Mutating a minibinder against a MutT/nudix family protein

The target is a MutT/nudix family protein from Pseudomonadota.

Target sequence: MRNYLWQIKKIILSLLGHKTVGARALVINDNKVLLVKHSYTPGWYTIGGAVEKGETPVEAVQRELFEEVGVKCLTLPKLFSVYHNHREKRDDYVVFYLVDKFEKEWVSSDEILDAQWFELQALPHDISPATQRRIDEYIGTRMVDERW

Starting binder sequence: MSPFGRMAAMIIASYLRLRGLGAEKESIRQDVKAAEAAGDKDAARVARQAKSRVKVQMIALRQFMYPNFWSDN

Computed backbone of the complex, before any changes:
């Protein structure tokens, strides 16, 4: 019963689905990366969110950085790569940036439970797998992928 | 109503609600822009908090619709 209802759900969602675009960033200071915990899912993640109407991806990532963690970019975020996430037959594209010159101020957000700096060589064990992959690609121990 | 009909109705309703929340988020985003343009930091902060709450509601609804999407993100 549950399996065929689940297949029907997937079919309905695929017929209603549309492509989405998000923008995310690694925020680097020296040998540390800024990661966040969200109120709605466990683990540590990069910072970002959906590209909104009328925004370029770089505008979206600058906005999300300020809104979520109070990071104001001093230089234009550098495009790192673009990834495709096709989980559950969604077509979600992630435009991924590097940010290493910024100012930071305190902000609060209902979305963010915590924000912490981690050494690149001492990442938390509950880091999201996609976040780990992006950091490995940044460090150069993994080839830059096209899948998120 | 059949189990198939109930599932279809629930998914379609979830999709329509997601579109409504998206419109609400867009309206609040314009409020943020207006507050920023006016130099009203308190109004901008309040508007950003309201937008964040709508964003969390949208995420919860997406987790219901796509429960495995987040497992490897």
């Amino acid at each position: 019963m549950r399996n065929y209802l689940w297949q029907i759900k997937k079919i309905i969602l695929s017929l209603l689905g549309h492509k989405t675009v998000g923008a995310r960033a690694l925020v680097i200071n020296d040998n540390k990366v800024l990661l966040v915990k969200h109120s709605y899912t466990p683990g540590w993640y990069t910072i970002g969110g959906a590209v909104e109407k009328g925004e370029t991806p770089v505008e979206a990532v600058q906005r999300e950085l300020f809104e979520e963690v109070g990071v104001k970019c001093l230089t234009l975020p550098k495009l790192f790569s673009v990834y495709h996430n096709h989980r559950e037959k969604r077509d979600d594209y992630v435009v991924f940036y590097l940010v290493d010159k910024f100012e930071k101020e305190w902000v609060s957000s209902d979305e963010i439970l915590d924000a912490q700096w981690f050494e690149l060589q001492a990442l938390p064990h509950d880091i999201s797998p996609a976040t780990q992959r992006r950091i490995d690609e940044y460090i150069g121990t993994r080839m830059v992928d096209e899948r998120w | 109503m059949s189990p198939f009909g109930r599932m279809a109705a629930m998914i379609i309703a979830s999709y329509l609600r997601l579109r409504g929340l998206g419109a609400e988020k867009e309206s609040i985003r314009q409020d943020v822009k207006a507050a920023e343009a006016a130099g009203d930091k308190d109004a901008a902060r309040v508007a950003r908090q309201a937008k964040s709450r709508v964003k969390v509601q949208m995420i919860a609804l997406r987790q219901f619709m796509y429960p495995n999407f987040w497992s490897d993100n």

All structures and binding outcomes described here are computed predictions, and none has been checked by experiment.

1. What does Ala60Lys + Phe69Leu do to the starting binder? Both sit in its second helix, where Ala60 has no lasting contact and Phe69 lies against target Asn85, Arg87, Arg90 and Asp92, with a backbone hydrogen bond to Glu88. The variant ranks better and becomes the running best. Lys60 only grazes target Tyr40, and Leu69 target Arg87 and Glu88, but binder Trp70 now meets Tyr40. The benefit may come from neighbors settling differently, and neither mutation can be credited alone.

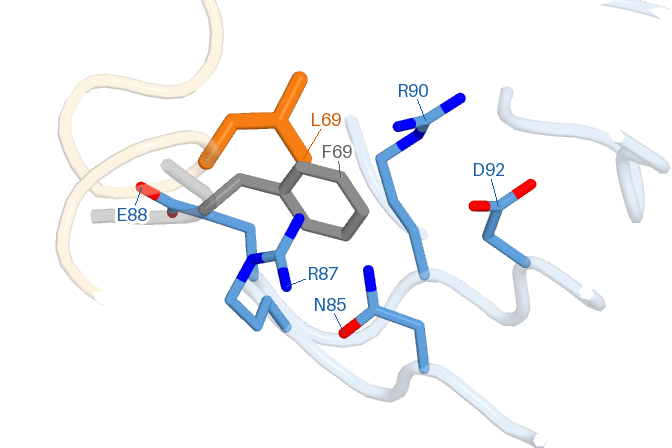
Phe69Leu near target Asn85, Arg87, Glu88, Arg90 and Asp92, with the old side chain gray, the new one orange and target residues blue. Throughout, dashed lines are the polar contacts of just the one model drawn; some don't hold up in repeat predictions, and the text doesn't count them.

2. How does Tyr15Arg + Gln63Arg fare? Tyr15, in the binder's first helix, rests on target Leu16, while Gln63, in the second, hydrogen-bonds to the backbone of target Tyr40. This is a poorer predicted binder, so it is set aside. Arg15 finds no steady partner, and Arg63 only brushes Tyr40. A charged group probably suits the leucine surface poorly, though the lost hydrogen bond could matter as much.

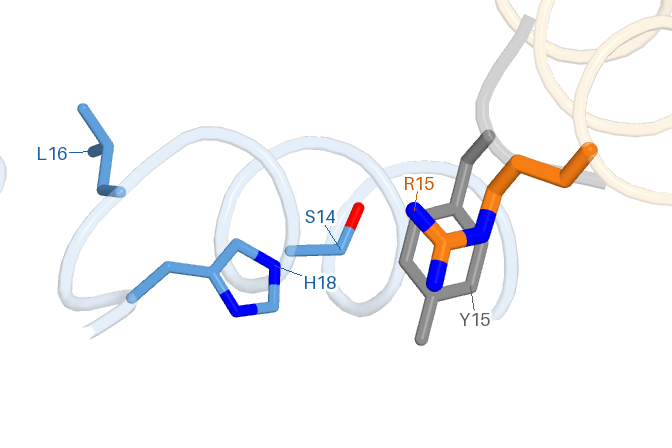
Tyr15Arg beside target Ser14, Leu16 and His18.

3. What follows from Ser52Arg + Tyr66Phe, both in the second helix? Ser52 hydrogen-bonds to target Ser109 and the backbone of Asp110 and Glu111, and Tyr66 touches target Leu13, Glu88 and Arg90. The ranking is about the same, and the running best stays. In a shifted pose, Arg52 forms salt bridges with target Glu64, Glu67, Glu68 and Glu111, while Phe66 lies against target Lys9, Ile12, Leu13 and Leu16. Losses, including the bridge from binder Arg29 to target Glu52, may offset these gains.

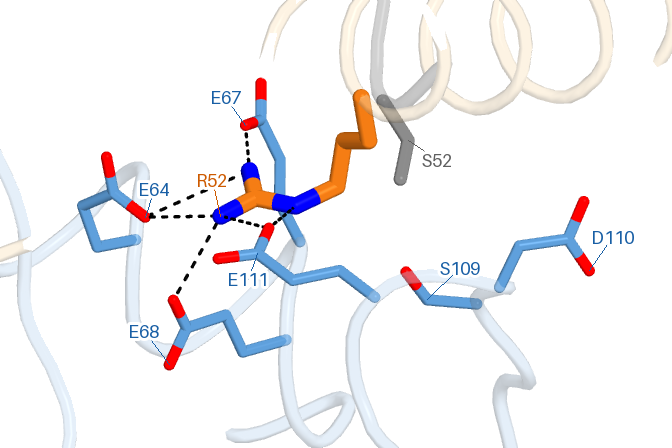
Ser52Arg among target Glu64, Glu67, Glu68, Ser109, Asp110 and Glu111.

4. Where does Ile11Leu + Asn68Leu rank? Ile11, in the first helix, contacts target Lys9, Ile12 and Leu13. Asn68, late in the second, leans on target Glu88 and makes a backbone hydrogen bond to it. The pair ranks better and is carried forward. The pose shifts: Leu11 keeps only Lys9, the backbone of Leu68 bonds to that same lysine, and binder Ile12 and Tyr15 gain contacts among target Ile8, Ile12 and Leu15. Fuller coverage of this hydrophobic target helix is a plausible reason.

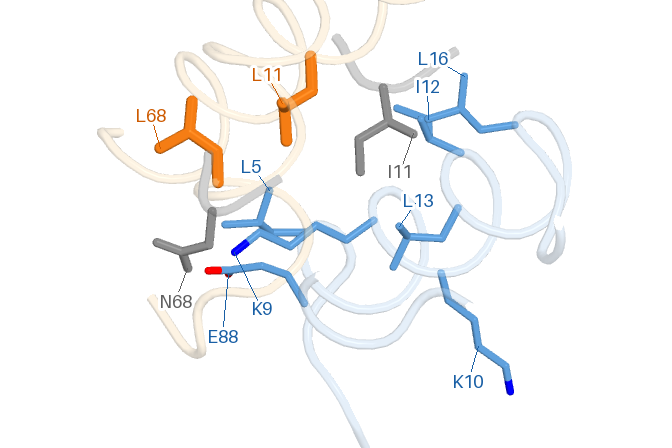
Ile11Leu + Asn68Leu with target residues including Lys9, Ile12, Leu13 and Glu88.

5. What happens when Leu11Phe puts a ring where the binder's leucine touches target Lys9? The design ranks worse, and Leu11 stays. Phe11 still contacts Lys9, but binder Met7 loses target Leu5, and binder Tyr66 trades target Leu13 and Arg90 for Glu88. The bulkier side chain seems to disturb the packing around it without finding a new partner itself.

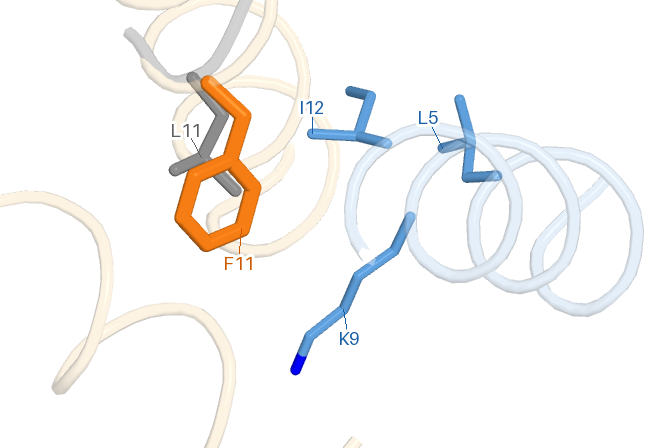
Leu11Phe next to target Leu5, Lys9 and Ile12.

6. Does ring size matter in Trp70Phe? At the end of the second helix, Trp70 sits against target Leu13, Glu88 and Lys89 and hydrogen-bonds to the Glu88 backbone. Predicted binding is essentially unchanged, so the mutation is not kept. Phe70 retains those neighbors and adds target Arg90 but cannot make the hydrogen bond, which suggests that the bond is dispensable.

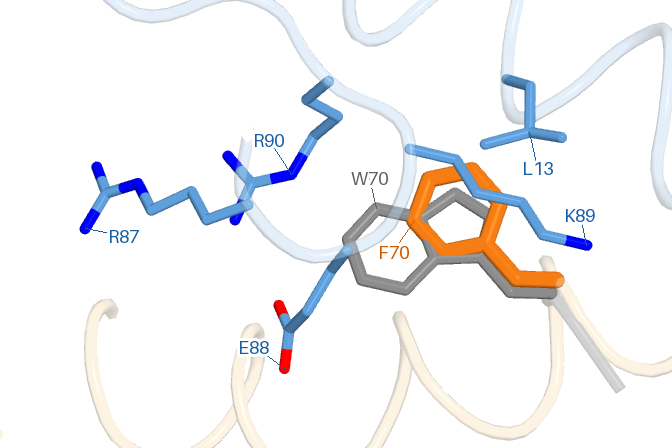
Trp70Phe with target Leu13 and Arg87 through Arg90.

7. What comes of Lys55Arg + Tyr66Phe? Lys55, midway along the second helix, forms salt bridges with target Glu64 and Glu111 near the like-charged Arg63, and Tyr66 now touches target Leu13, Leu16 and Arg90. The result is a poorer predicted binder and is dropped. Arg55 adds a bridge to target Glu68, while Phe66 exchanges Leu13 for target Glu88. Losing the tyrosine hydroxyl or the leucine contact may be the cost, but this trial cannot separate the mutations.

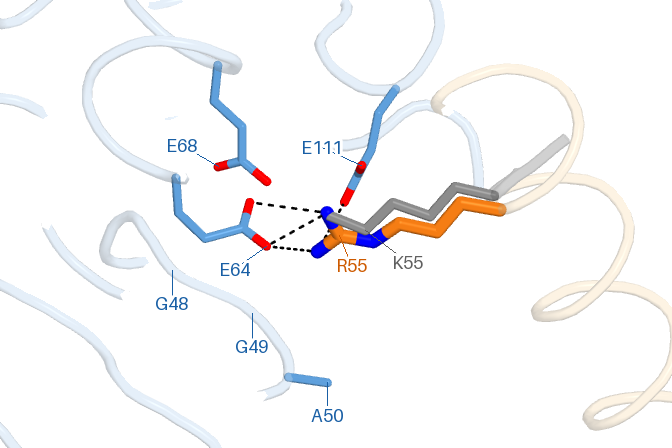
Lys55Arg with target residues including Glu64, Glu68 and Glu111.

8. How does Ile59Asn affect the second helix's contact with target Tyr40, on which the isoleucine rests? It ranks worse, leaving Ile59 in place. Asn59 still reaches Tyr40, but a polar amide is probably a poorer partner for an aromatic ring than a branched hydrocarbon is. Packing elsewhere also slips, including that of binder Tyr66 against target Leu13.

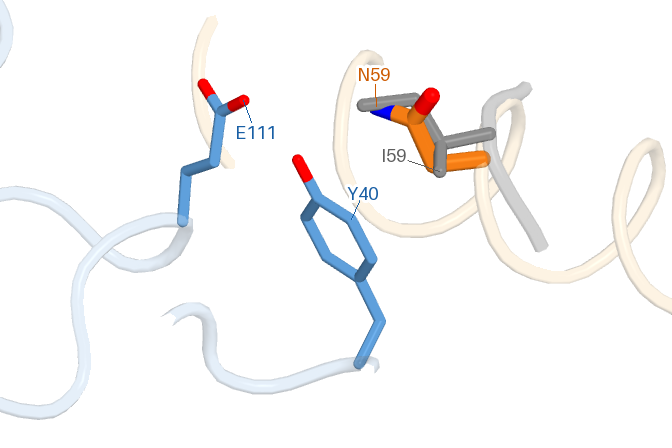
Ile59Asn near target Tyr40 and Glu111.

9. What about Trp70Leu, which removes the ring lying against target Leu13, Glu88 and Lys89? This gives a better predicted binder and the new running best. Leu70 keeps these partners without the hydrogen bond to the Glu88 backbone, and binder Tyr66 gains contact with Glu88. Since phenylalanine makes no difference here, a compact aliphatic group may simply fit better than either ring.

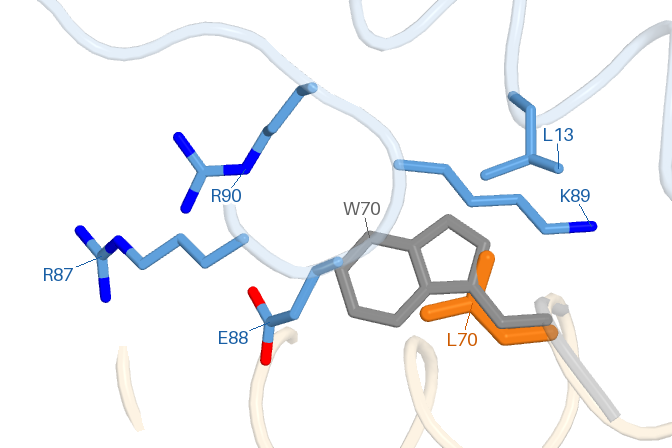
Trp70Leu with target Leu13 and Arg87 through Arg90.

10. How does Ala8Leu + Leu70Ser compare? Ala8, in the first helix, scarcely reaches target Leu5 and Ile8, whereas Leu70 contacts target Leu13, Glu88 and Lys89. The combination ranks worse and is discarded. Leu8 settles against Leu5 and Ile8, but binder Ile12 loses Ile8, and Ser70 merely skims Lys89. Lost hydrophobic packing at position 70 is a likely cause, although Leu8 may also displace its neighbor.

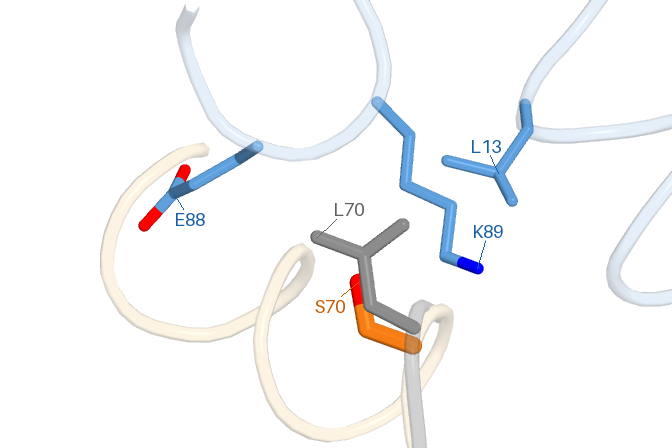
Leu70Ser beside target Leu13, Glu88 and Lys89.

11. What does Lys55Arg do alone, replacing the lysine paired with target Glu64 and Glu111? It ranks about level with the running best, which keeps Lys55. Arg55 holds both bridges and adds one to target Glu67, still close to target Arg63. Either positive residue seems to serve. This points toward Tyr66Phe as the liability in trial 7, though the backgrounds differ at position 70.

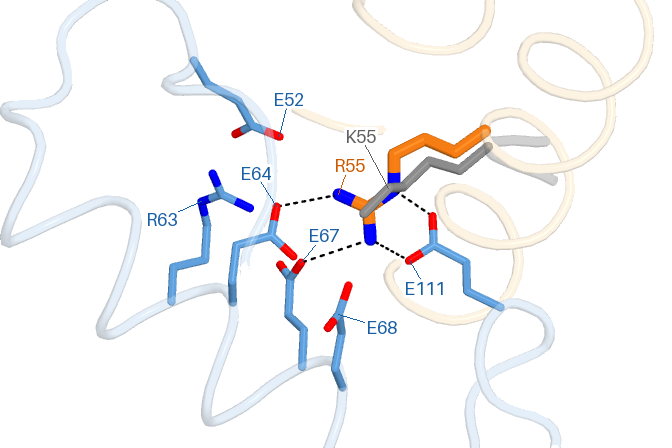
Lys55Arg among target Glu52, Arg63, Glu64, Glu67, Glu68 and Glu111.

12. What is the effect of Phe4Pro + Arg48Trp? Phe4, early in the first helix, touches target Met1, Arg2 and Leu5, and Arg48, in the second, lies on target Phe66. The ranking hardly moves, and neither mutation is adopted. Pro4 only brushes target Tyr4 and Leu5, while Trp48 spreads over target Phe66, Glu67 and Val107. A loss at one site may cancel a gain at the other, or both may matter little.

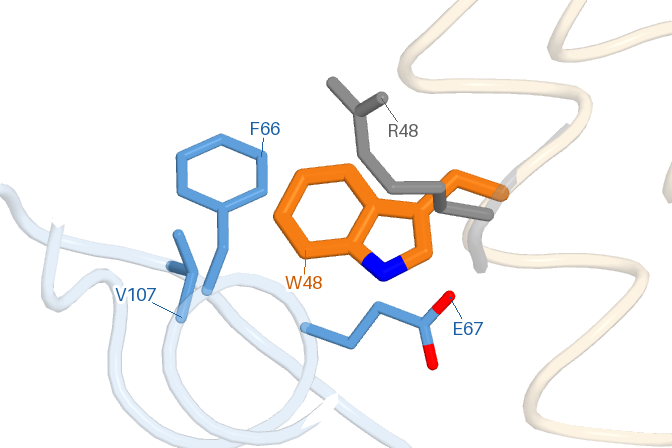
Arg48Trp with target Phe66, Glu67 and Val107.

13. And Phe4Asp, which puts a charge where the ring meets target Met1, Arg2 and Leu5? The variant is a better predicted binder and takes over as the running best. Asp4 hydrogen-bonds to target Asn3 and nestles against Tyr4 and Leu5, while binder Ser2 and the Gly5 backbone bond to target Tyr4. This polar network probably explains the gain. Aspartate also generally suits the start of a helix.

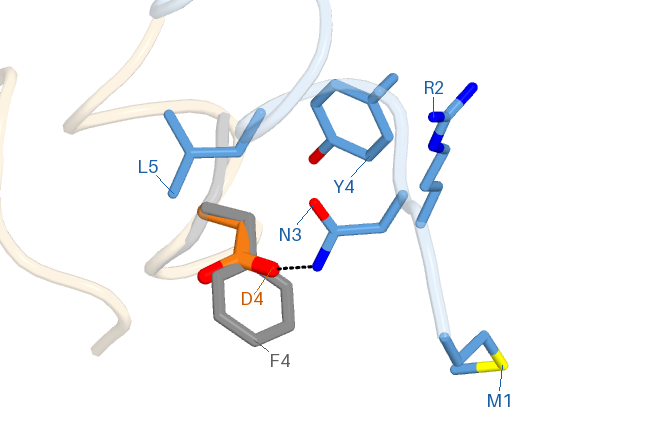
Phe4Asp beside target Met1, Arg2, Asn3, Tyr4 and Leu5.

14. What happens when Leu68Asn restores the starting residue, at a position whose backbone now bonds to target Lys9? The design ranks far worse, so Leu68 remains. Asn68 returns to target Glu88 and hydrogen-bonds there, while binder Ser2 and Gly5 lose target Tyr4 and binder Tyr15 loses target Ile12. Position 68 appears to influence how the whole binder sits, which suggests that it also contributes in trial 4.

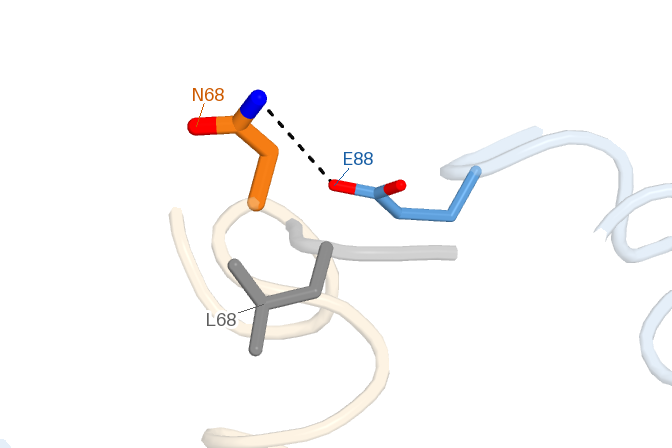
Leu68Asn near target Glu88, with the old binder laid onto the new pose.

15. How do the larger side chains of Ala8Phe + Ser52His fare? Ala8 lightly touches target Tyr4, Leu5 and Ile8, and Ser52 hydrogen-bonds to target Ser109 and the Asp110 backbone. A far poorer predicted binder results, and it is not kept. Phe8 contacts Ile8 and His52 bonds to target Glu111, but the hydrogen bonds from binder Ser2, Asp4 and Gly5 disappear. Crowding at either site could be responsible.

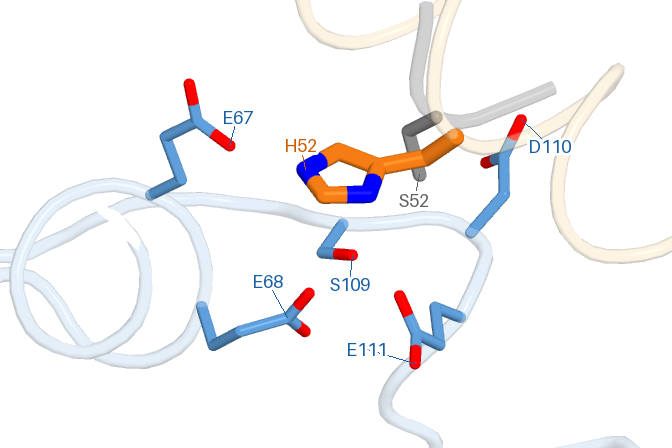
Ser52His among target Glu67, Glu68, Ser109, Asp110 and Glu111.

16. What does Gln49Lys change, given that this second-helix glutamine hydrogen-bonds to target Ser108? Predicted binding stays about the same, and Gln49 is retained. Lys49 keeps the bond and adds a salt bridge to target Asp110. However, binder Ser52, Arg53 and Lys55 each lose an interaction with the same target loop, so the bridge may only replace what it disturbs.

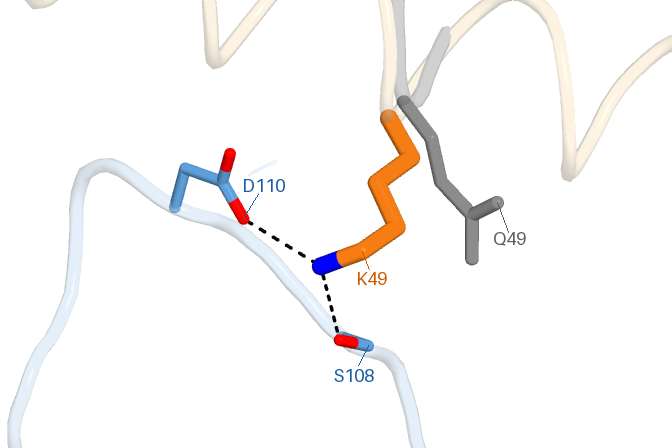
Gln49Lys next to target Ser108 and Asp110.

17. Does Val46Ala matter, at a second-helix position with no persistent target contact? The two designs rank alike, and the running best is unchanged. Ala46 makes no steady contact either, as expected if this position lies outside the interface and the helix tolerates both residues.

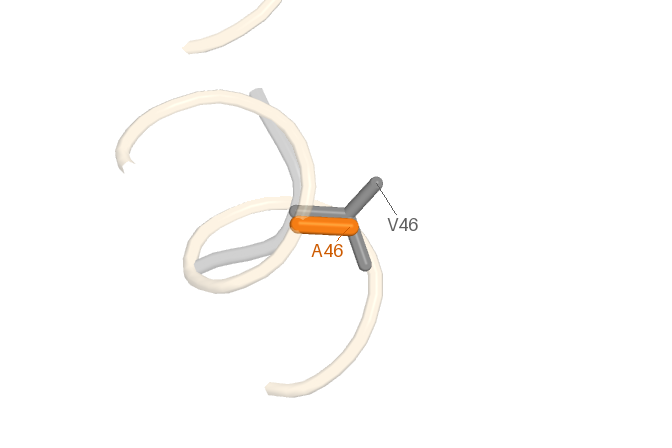
Val46Ala, with no target residue close enough to be drawn.

18. Where does Arg48Asn + Gln63Phe land? Arg48 lies along target Phe66 and Glu67, and Gln63 hydrogen-bonds to the backbone of target Tyr40. The pair ranks worse and is left behind. Asn48 bonds to the Glu67 backbone but gives up Phe66, while Phe63 rests on Tyr40 without a hydrogen bond. Trial 2 also loses that bond and ranks worse, hinting that it matters, though neither trial isolates it.

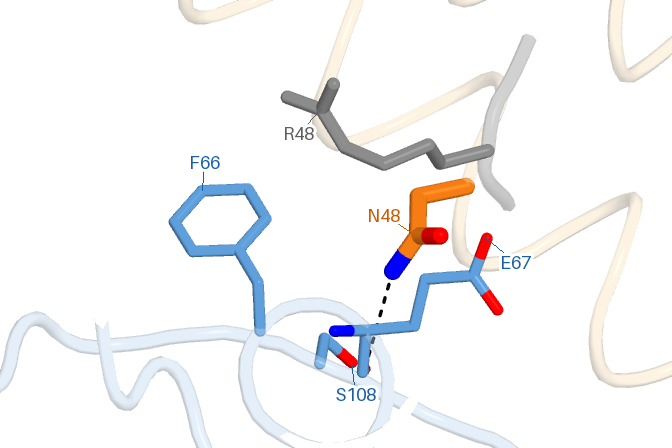
Arg48Asn with target Phe66, Glu67 and Ser108.

19. What results from Lys51Gln + Ile59Val? In the second helix, Lys51 forms salt bridges with target Glu52 and Glu67 near Arg63, and Ile59 contacts target Tyr40. This variant is a poorer predicted binder, so the running best stands. Gln51 hardly reaches Glu67, and the shorter Val59 still meets Tyr40. Binder Lys25 and Arg29 pick up bridges to target Glu52, apparently without making up for the lost charge, the smaller side chain or both.

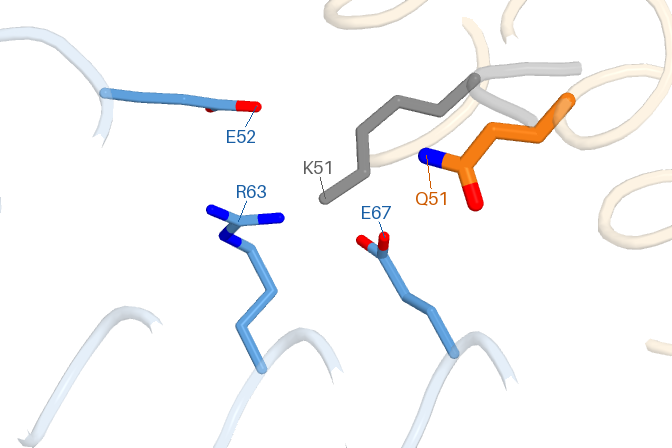
Lys51Gln near target Glu52, Arg63 and Glu67.

The best design overall comes from trial 13 and carries Phe4Asp + Ile11Leu + Ala60Lys + Asn68Leu + Phe69Leu + Trp70Leu. It ranks far better than the start, and its interface is predicted with confidence.

Final binder sequence: MSPDGRMAAMLIASYLRLRGLGAEKESIRQDVKAAEAAGDKDAARVARQAKSRVKVQMIKLRQFMYPLLLSDN

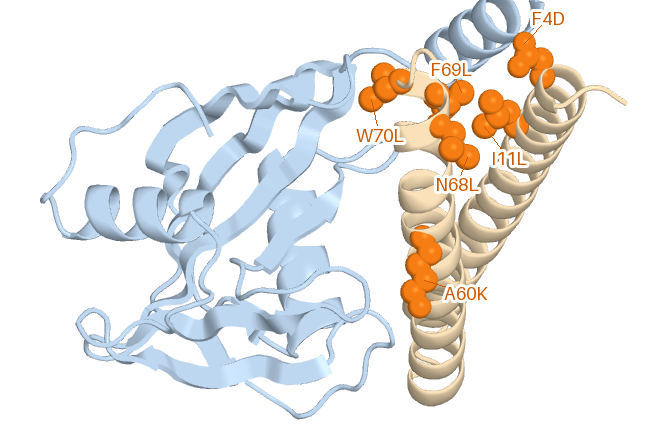
The whole final complex, with the target pale blue, the binder pale orange and side chains that differ from the start as orange spheres.

The predictions favor a binder that covers the target's helix from Leu5 to Leu16 with well-fitted hydrophobic side chains. Binder Met7, Leu11, Ile12 and Tyr15 do this from the first helix, and Tyr66, Leu69 and Leu70 from the second. Single mutations support leucine over phenylalanine at binder position 11, over tryptophan at 70 and, most strongly, over asparagine at 68. At position 4 they support aspartate, which hydrogen-bonds to target Asn3.

Along the binder's second helix, the models favor positive residues at 51 and 55 facing the target's glutamates, a small hydrogen-bonding residue at 52 beside target Ser109, and isoleucine at 59 with glutamine at 63 against target Tyr40. The evidence for 51, 52 and 63 comes from paired mutations and is less certain. The predictions argue against asparagine at 59 or 68 and, more tentatively, against bulk at 8, arginine at 15, phenylalanine at 66 and serine at 70. Extra salt bridges from positions 49 and 55 bring no predicted gain, so a new contact is best judged together with what happens to the rest of the interface.